Target, a zinc ribbon domain-containing protein from Coriobacteriia (possibly one domain of it): MNEITTEERLRIVEELNRTANDSLGGDSLQRALARITGAEDTSWRGVMRRVAELAYRPTTQVQVAPDGKYHCFACGHDGKTDPTCGLNYCEQCGAEVTN

Starting design, a 74-residue minibinder: QHPSFNLRLLLNAIRRRRRRGKASRKIDKIGRIIEEVAEEESDDDEAMEKVVEKMNDEEKKEAIRVMIFIIFGN

In silico complex, binder last:
Amino acid sequence: MNEITTEERLRIVEELNRTANDSLGGDSLQRALARITGAEDTSWRGVMRRVAELAYRPTTQVQVAPDGKYHCFACGHDGKTDPTCGLNYCEQCGAEVTN
Amino acid sequence: QHPSFNLRLLLNAIRRRRRRGKASRKIDKIGRIIEEVAEEESDDDEAMEKVVEKMNDEEKKEAIRVMIFIIFGN
């Protein structure tokens, strides 16, 4: 409830892409967005607030080991990345890496 | 008064898309519609309704793509 996962964001984005590439299917833009994003308040204010909530992510700091393993201090996830490219987001919780 | 929160969110997303790649005629038109409505309407819900009313179907699809950029953090 308090944390929106990357998987949920990707699922919603996939549906938005499908809608943009196909059609609104007789739905207004407002209704389509409310349905896809899961807005409880279906007014435009509610829809846009939900979009902003989906965009929000906490921040975190990580240390990336020489073998590419990292630990996210925000959620506790242990992941792996290319140690030479850096890490922009935790793959588990979506927190933005700030170090 | 200043643009509503909803219109500002959309304008910022449009500006990010322009900086990352070539602007399209659809994006430029959506931006102009938002600016025009922001001068005349301060209520968030009414402003969004007026913006969408001025869009054709292809522009509505492009607006969905703007929402994707807002969500995905590209």
């Amino acid at each position: 409830m308090n944390e929106i996962t990357t998987e949920e964001r990707l699922r919603i984005v996939e549906e938005l892409n499908r809608t943009a590439n196909d059609s609104l299917g007789g739905d207004s833009l407002q209704r389509a967005l409310a349905r896809i994003t899961g807005a409880e308040d279906t007014s435009w204010r509610g829809v846009m607030r939900r979009v902003a909530e989906l965009a929000y992510r906490p921040t975190t700091q990580v240390q990336v080991a020489p073998d590419g393993k990292y630990h996210c201090f925000a959620c506790g996830h242990d992941g792996k990345t290319d140690p030479t490219c850096g890490l922009n987001y935790c793959e588990q919780c979506g927190a933005e890496v700030t170090n | 008064q200043h643009p509503s929160f909803n219109l500002r969110l959309l304008l910022n997303a449009i500006r990010r898309r322009r900086r990352r790649g070539k602007a399209s005629r659809k994006i430029d038109k959506i931006g102009r519609i938002i600016e025009e409505v922001a001068e005349e309407e301060s209520d968030d819900d009414e402003a969004m309704e007026k913006v969408v009313e001025k869009m054709n179907d292809e522009e509505k699809k492009e607006a969905i793509r703007v929402m994707i950029f807002i969500i995905f953090g590209n």

The site was a mostly helical face of the target. It included nonpolar V13, L16, A20, L29, L33, W44, M48, V51 and L54, along with charged R9, D22, R45 and R49. The binder met it with helices 1, 3 and 4. All structures and binding outcomes described here came from computational prediction, and none was measured.

Swaps always refer to binder residues, and each trial was compared with the incumbent, the best design up to that point. Both chains had an M48.

## Trial 1: E49S

With E49S in helix 3, the design ranked about level with the incumbent, which stayed. Glutamate and serine both only grazed target W44, so the charge probably contributed little. Binder I71 lost a backbone hydrogen bond to target R57 at no evident cost.

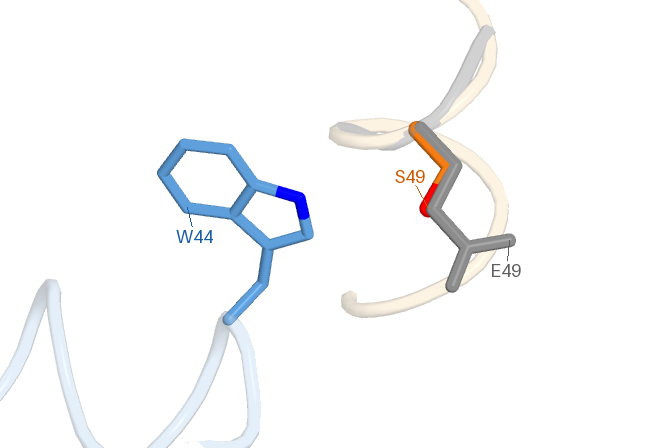
E49S near target W44, with the old binder laid onto the new pose, the old side chain gray, the new one orange and the target blue. In every panel, a dashed line is a polar contact in that particular model; the text goes by what most predictions agree on, which may be fewer bonds.

## Trial 2: M67I

M67I in helix 4 left the ranking essentially unchanged and was not kept. Isoleucine lay against target L33, M48 and V51, just as methionine had. This nonpolar patch seemed to accept a branched side chain as readily as a flexible one.

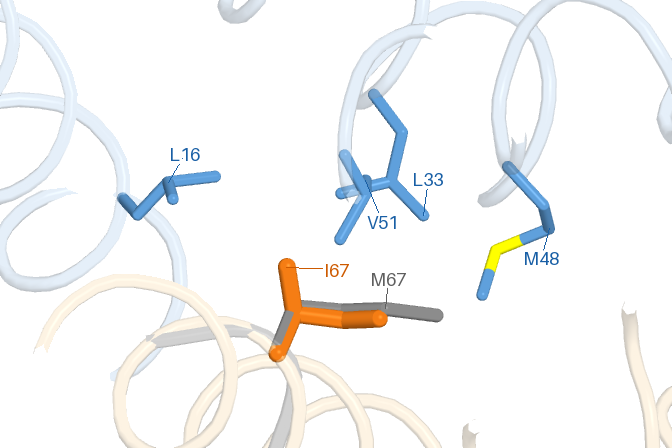
M67I with target L16, L33, M48 and V51.

## Trial 3: M48Y

The M48Y design ranked lower. In helix 3, methionine had rested on target W44, and tyrosine reached both W44 and target M48. Binder I71, however, lost touch with target V13. The rigid ring may have shifted the binder enough to outweigh its added contact.

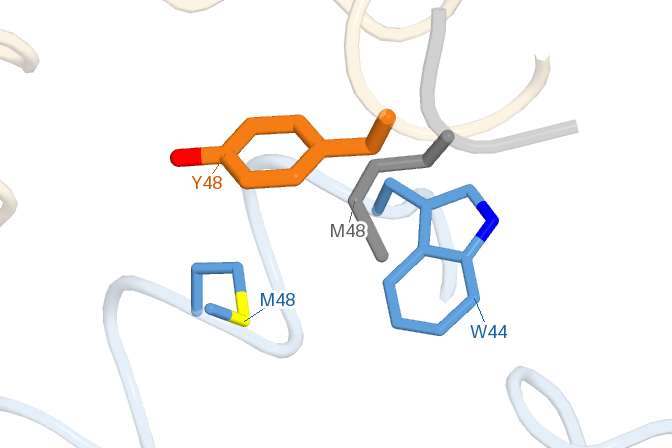
M48Y with target W44 and M48.

## Trial 4: E49Y and I70V

When E49Y and I70V were made together, the modelled interface deteriorated. Tyrosine settled against target W44, which glutamate had only brushed, while valine in helix 4 kept isoleucine's contact with target V51. Binder I71 lost both its packing on target V13 and its backbone hydrogen bond to R57. This trial could not separate the two swaps' effects.

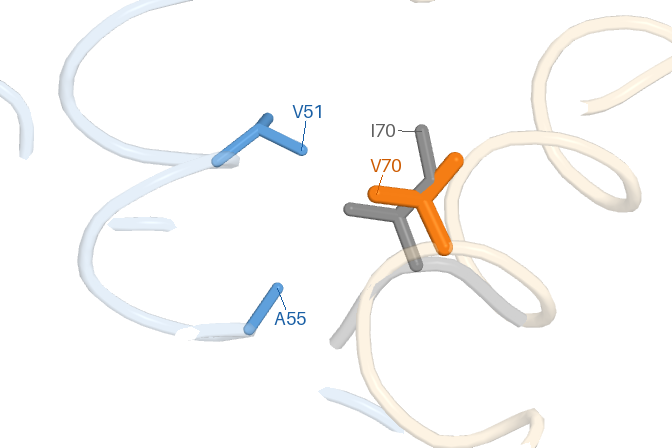
I70V with target V51 and A55.

## Trial 5: I64Y

I64Y was expected to reduce affinity. From helix 4, isoleucine had fitted among target L16, T19, A20 and L29. Tyrosine gave up L16 and extended to A32 and L33. Binder K61 also lost its contacts with target A20 and D22, and binder D43 its salt bridge to target R45. The ring was probably too large to sit there without displacing its neighbors.

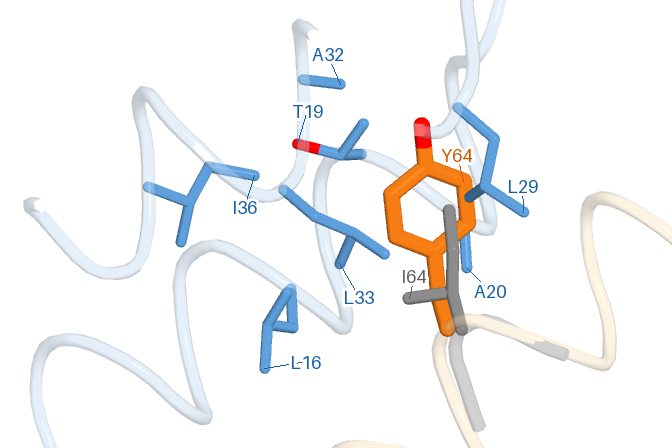
I64Y among target L16, T19, A20, L29, A32 and L33.

## Trial 6: M48T

M48T ranked far lower than the incumbent. Threonine still touched target W44, and binder D45 gained contacts with target S43 and W44, but binder N6 came away from target M48 and binder I70 from target V51. Taken with the tyrosine result, this suggested that the position suited methionine's long, pliable, nonpolar chain better than a short polar group or a ring.

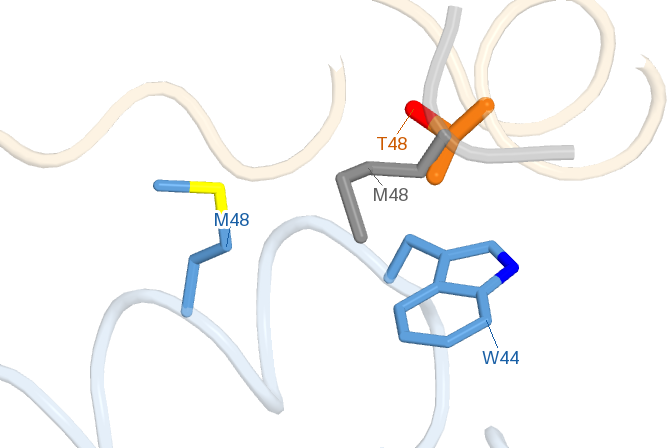
M48T with target W44 and M48.

## Trial 7: D45L

The modelled interface deteriorated with D45L. Aspartate in helix 3 had hydrogen-bonded to the backbone of target R45, whereas leucine, with no polar side-chain atoms, merely leaned on that residue. Binder L10 also parted from target M48, and binder I71 from target V13. The hydrogen bond may have helped to position the binder.

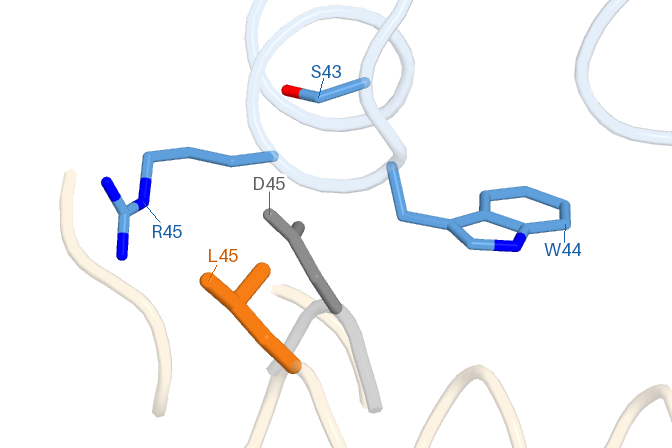
D45L with target S43, W44 and R45.

## Trial 8: F72E

F72E ranked higher and became the incumbent. At the end of helix 4, phenylalanine had contacted target L10 and made a backbone hydrogen bond to target R57. Glutamate lost both and lay against target V13. A charged residue may have suited this edge of the site better than a large hydrophobic one, but no salt bridge appeared, and the contacts did not explain the gain.

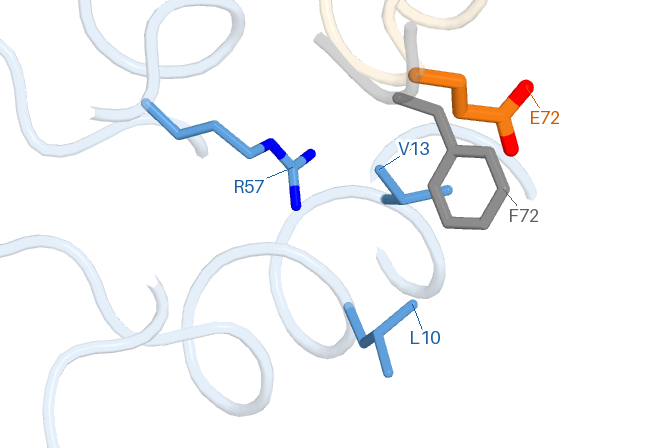
F72E with target L10, V13 and R57.

## Trial 9: I71T

Affinity was predicted to fall with I71T. Isoleucine in helix 4 had touched target R9, V13, V51 and L54, and threonine kept all but V51. Its shorter reach, and a hydroxyl in largely nonpolar surroundings, probably accounted for the decline.

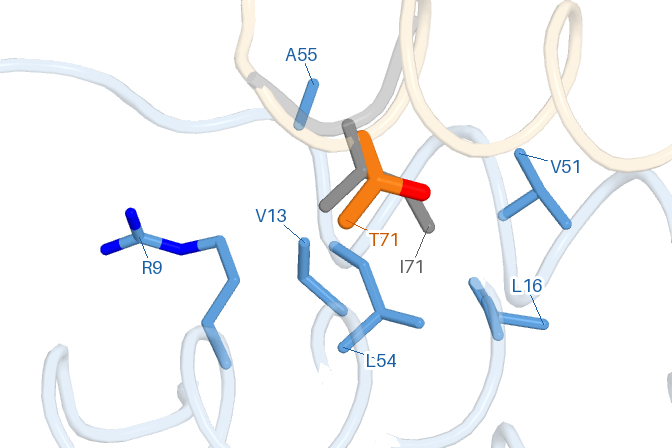
I71T with target R9, V13, V51 and L54.

## Trial 10: I70V

On its own, I70V made little difference to the ranking, and the incumbent stayed. Valine preserved the contact with target V51. Binder F5 gained target R49, while binder L10 lost target M48, and binder D45 lost its packing and salt bridge with target R45. This tolerance pointed to E49Y as the likelier problem in trial 4, although the incumbent had changed since then.

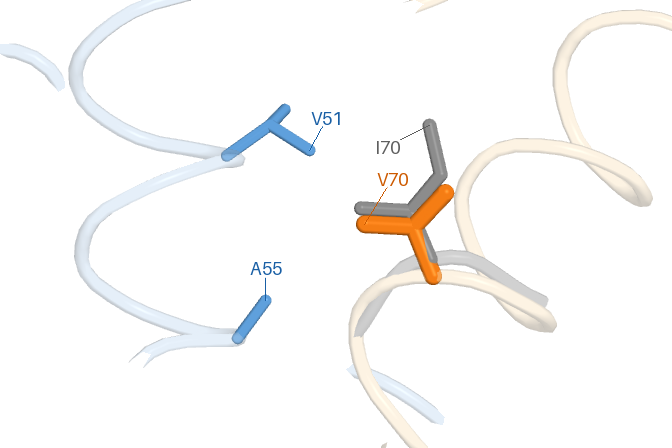
I70V with target V51 and A55.

## Trial 11: D45N and M67I

Together, D45N and M67I were expected to enhance affinity, and both were carried forward. Asparagine gave up the salt bridge to target R45 but still packed against it, and hydrogen-bonded to the backbone of both W44 and R45, where aspartate had bonded only to R45. Isoleucine held target L33 and V51 but not M48. Binder L9 also lost target M48, and binder I64 lost target T19.

An amide can both donate and accept hydrogen bonds, which may have suited this stretch of backbone. M67I had been neutral on the starting design, hinting that D45N mattered more, but D45N was never tried alone.

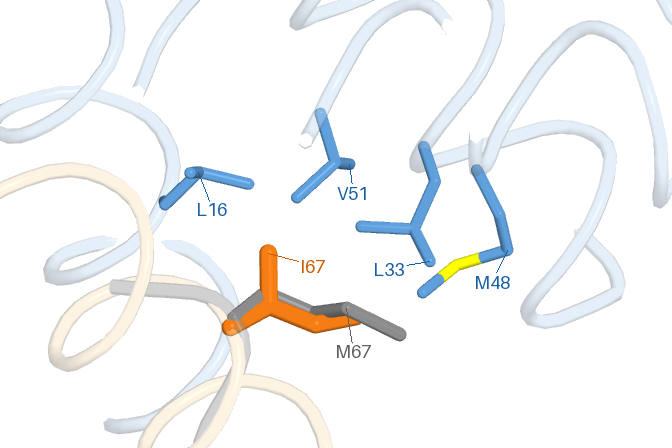
M67I with target L16, L33, M48 and V51.

## Trial 12: K26E

The ranking held about steady with K26E, which was not adopted. Neither lysine nor glutamate at this helix 2 position made a lasting contact with the target, which probably explained why reversing the charge mattered so little. Elsewhere, binder N6 gained a hydrogen bond to the backbone of target W44, binder L9 regained target M48, and binder K60 lost target L29.

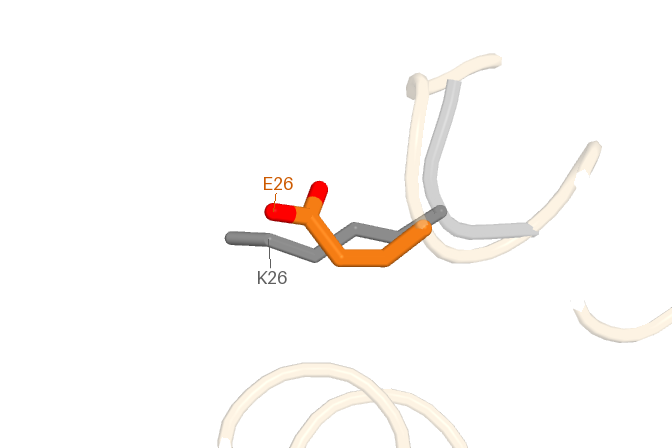
K26E, with no target residue close enough to be drawn.

## Trial 13: K60L and I68F

Combining K60L and I68F in helix 4 made the design rank far lower. Lysine had lain along target L24 and L29, and isoleucine against L16 and N17. The variant could not be placed on the target with confidence, so its contacts were unknown. Phenylalanine may have crowded the target helix, or leucine may have been a poor substitute for a long charged chain, but neither could be singled out.

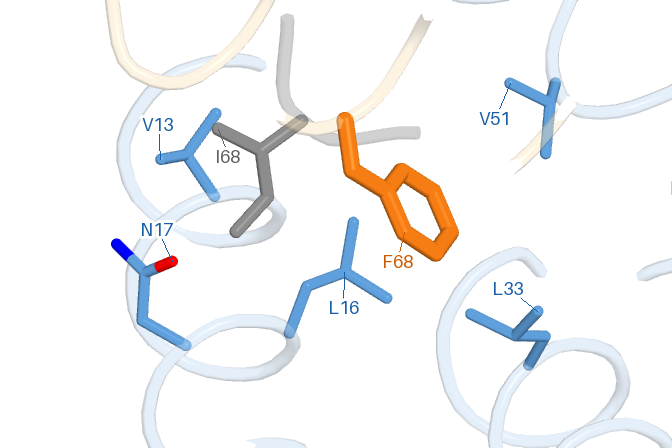
I68F with target V13, L16, N17, L33 and V51.

## Trial 14: K60R

K60R ranked about the same, leaving the incumbent in place. Arginine kept the positive charge but only skimmed target L29 and no longer reached L24. Lysine's close packing on those leucines therefore appeared to be dispensable.

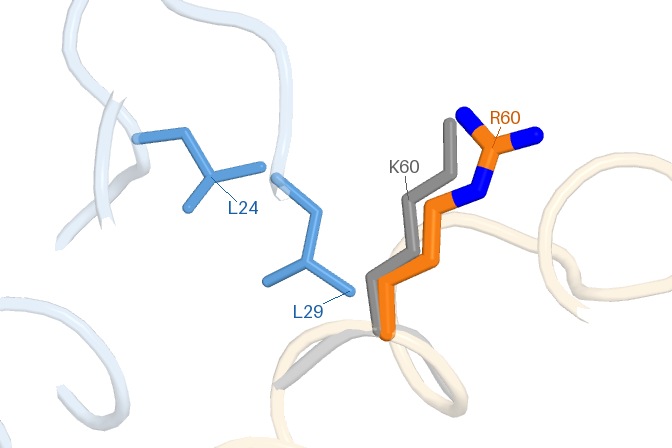
K60R with target L24 and L29.

## Trial 15: N6R

With N6R in helix 1, the modelled interface deteriorated sharply. Arginine touched target M48, as asparagine had, but brought its positive charge close to target R49. Repulsion between the two, perhaps compounded by the added bulk, was the likely cause.

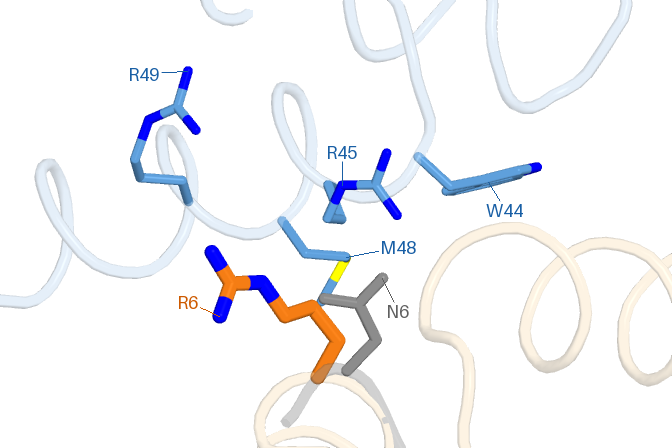
N6R with target W44, R45, M48 and R49.

## Trial 16: N6A

N6A ranked higher and replaced the incumbent. Alanine maintained the contact with target M48, and binder L9 gained one with target A52. A small, uncharged, helix-favoring residue may have let helix 1 sit more snugly, consistent with arginine's poor showing at the same position.

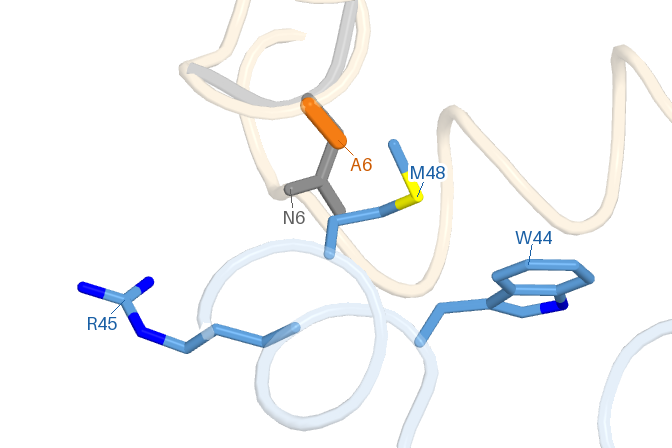
N6A with target W44, R45 and M48.

## The final design

The best design overall carried N6A, D45N, M67I and F72E: QHPSFALRLLLNAIRRRRRRGKASRKIDKIGRIIEEVAEEESDDNEAMEKVVEKMNDEEKKEAIRVIIFIIEGN

It ranked far higher than the starting design, and its interface was predicted with confidence.

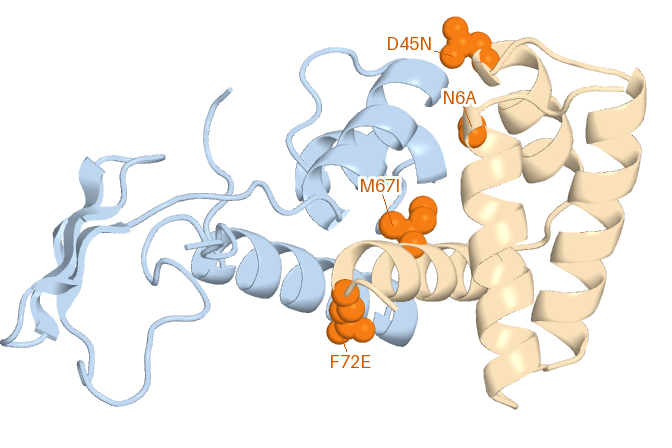
The final complex, with the target pale blue, the binder pale orange and the side chains that differ from the start as orange spheres.

## What the target wants

The predictions favored aliphatic side chains along binder helix 4, where I64, I67, I68, I70 and I71 covered target V13, L16, A20, L29, L33, V51 and L54. Methionine also served at 67 and valine at 70. Beside them, binder K61 and R65 hydrogen-bonded to the target's A20 to D22 stretch, though neither was varied. Glutamate was preferred to phenylalanine at binder position 72.

Around target W44, the predictions favored methionine at binder position 48 and a hydrogen-bonding side chain at 45, with asparagine in the best design. Against target M48, they favored a small neutral residue at binder position 6.

They disfavored tyrosine at binder positions 48 and 64, threonine at 48 and 71, leucine at 45, and arginine at 6, near target R49. The pairs E49Y with I70V and K60L with I68F also fared poorly. Every variant that introduced an aromatic ring ranked lower, even when it added contacts.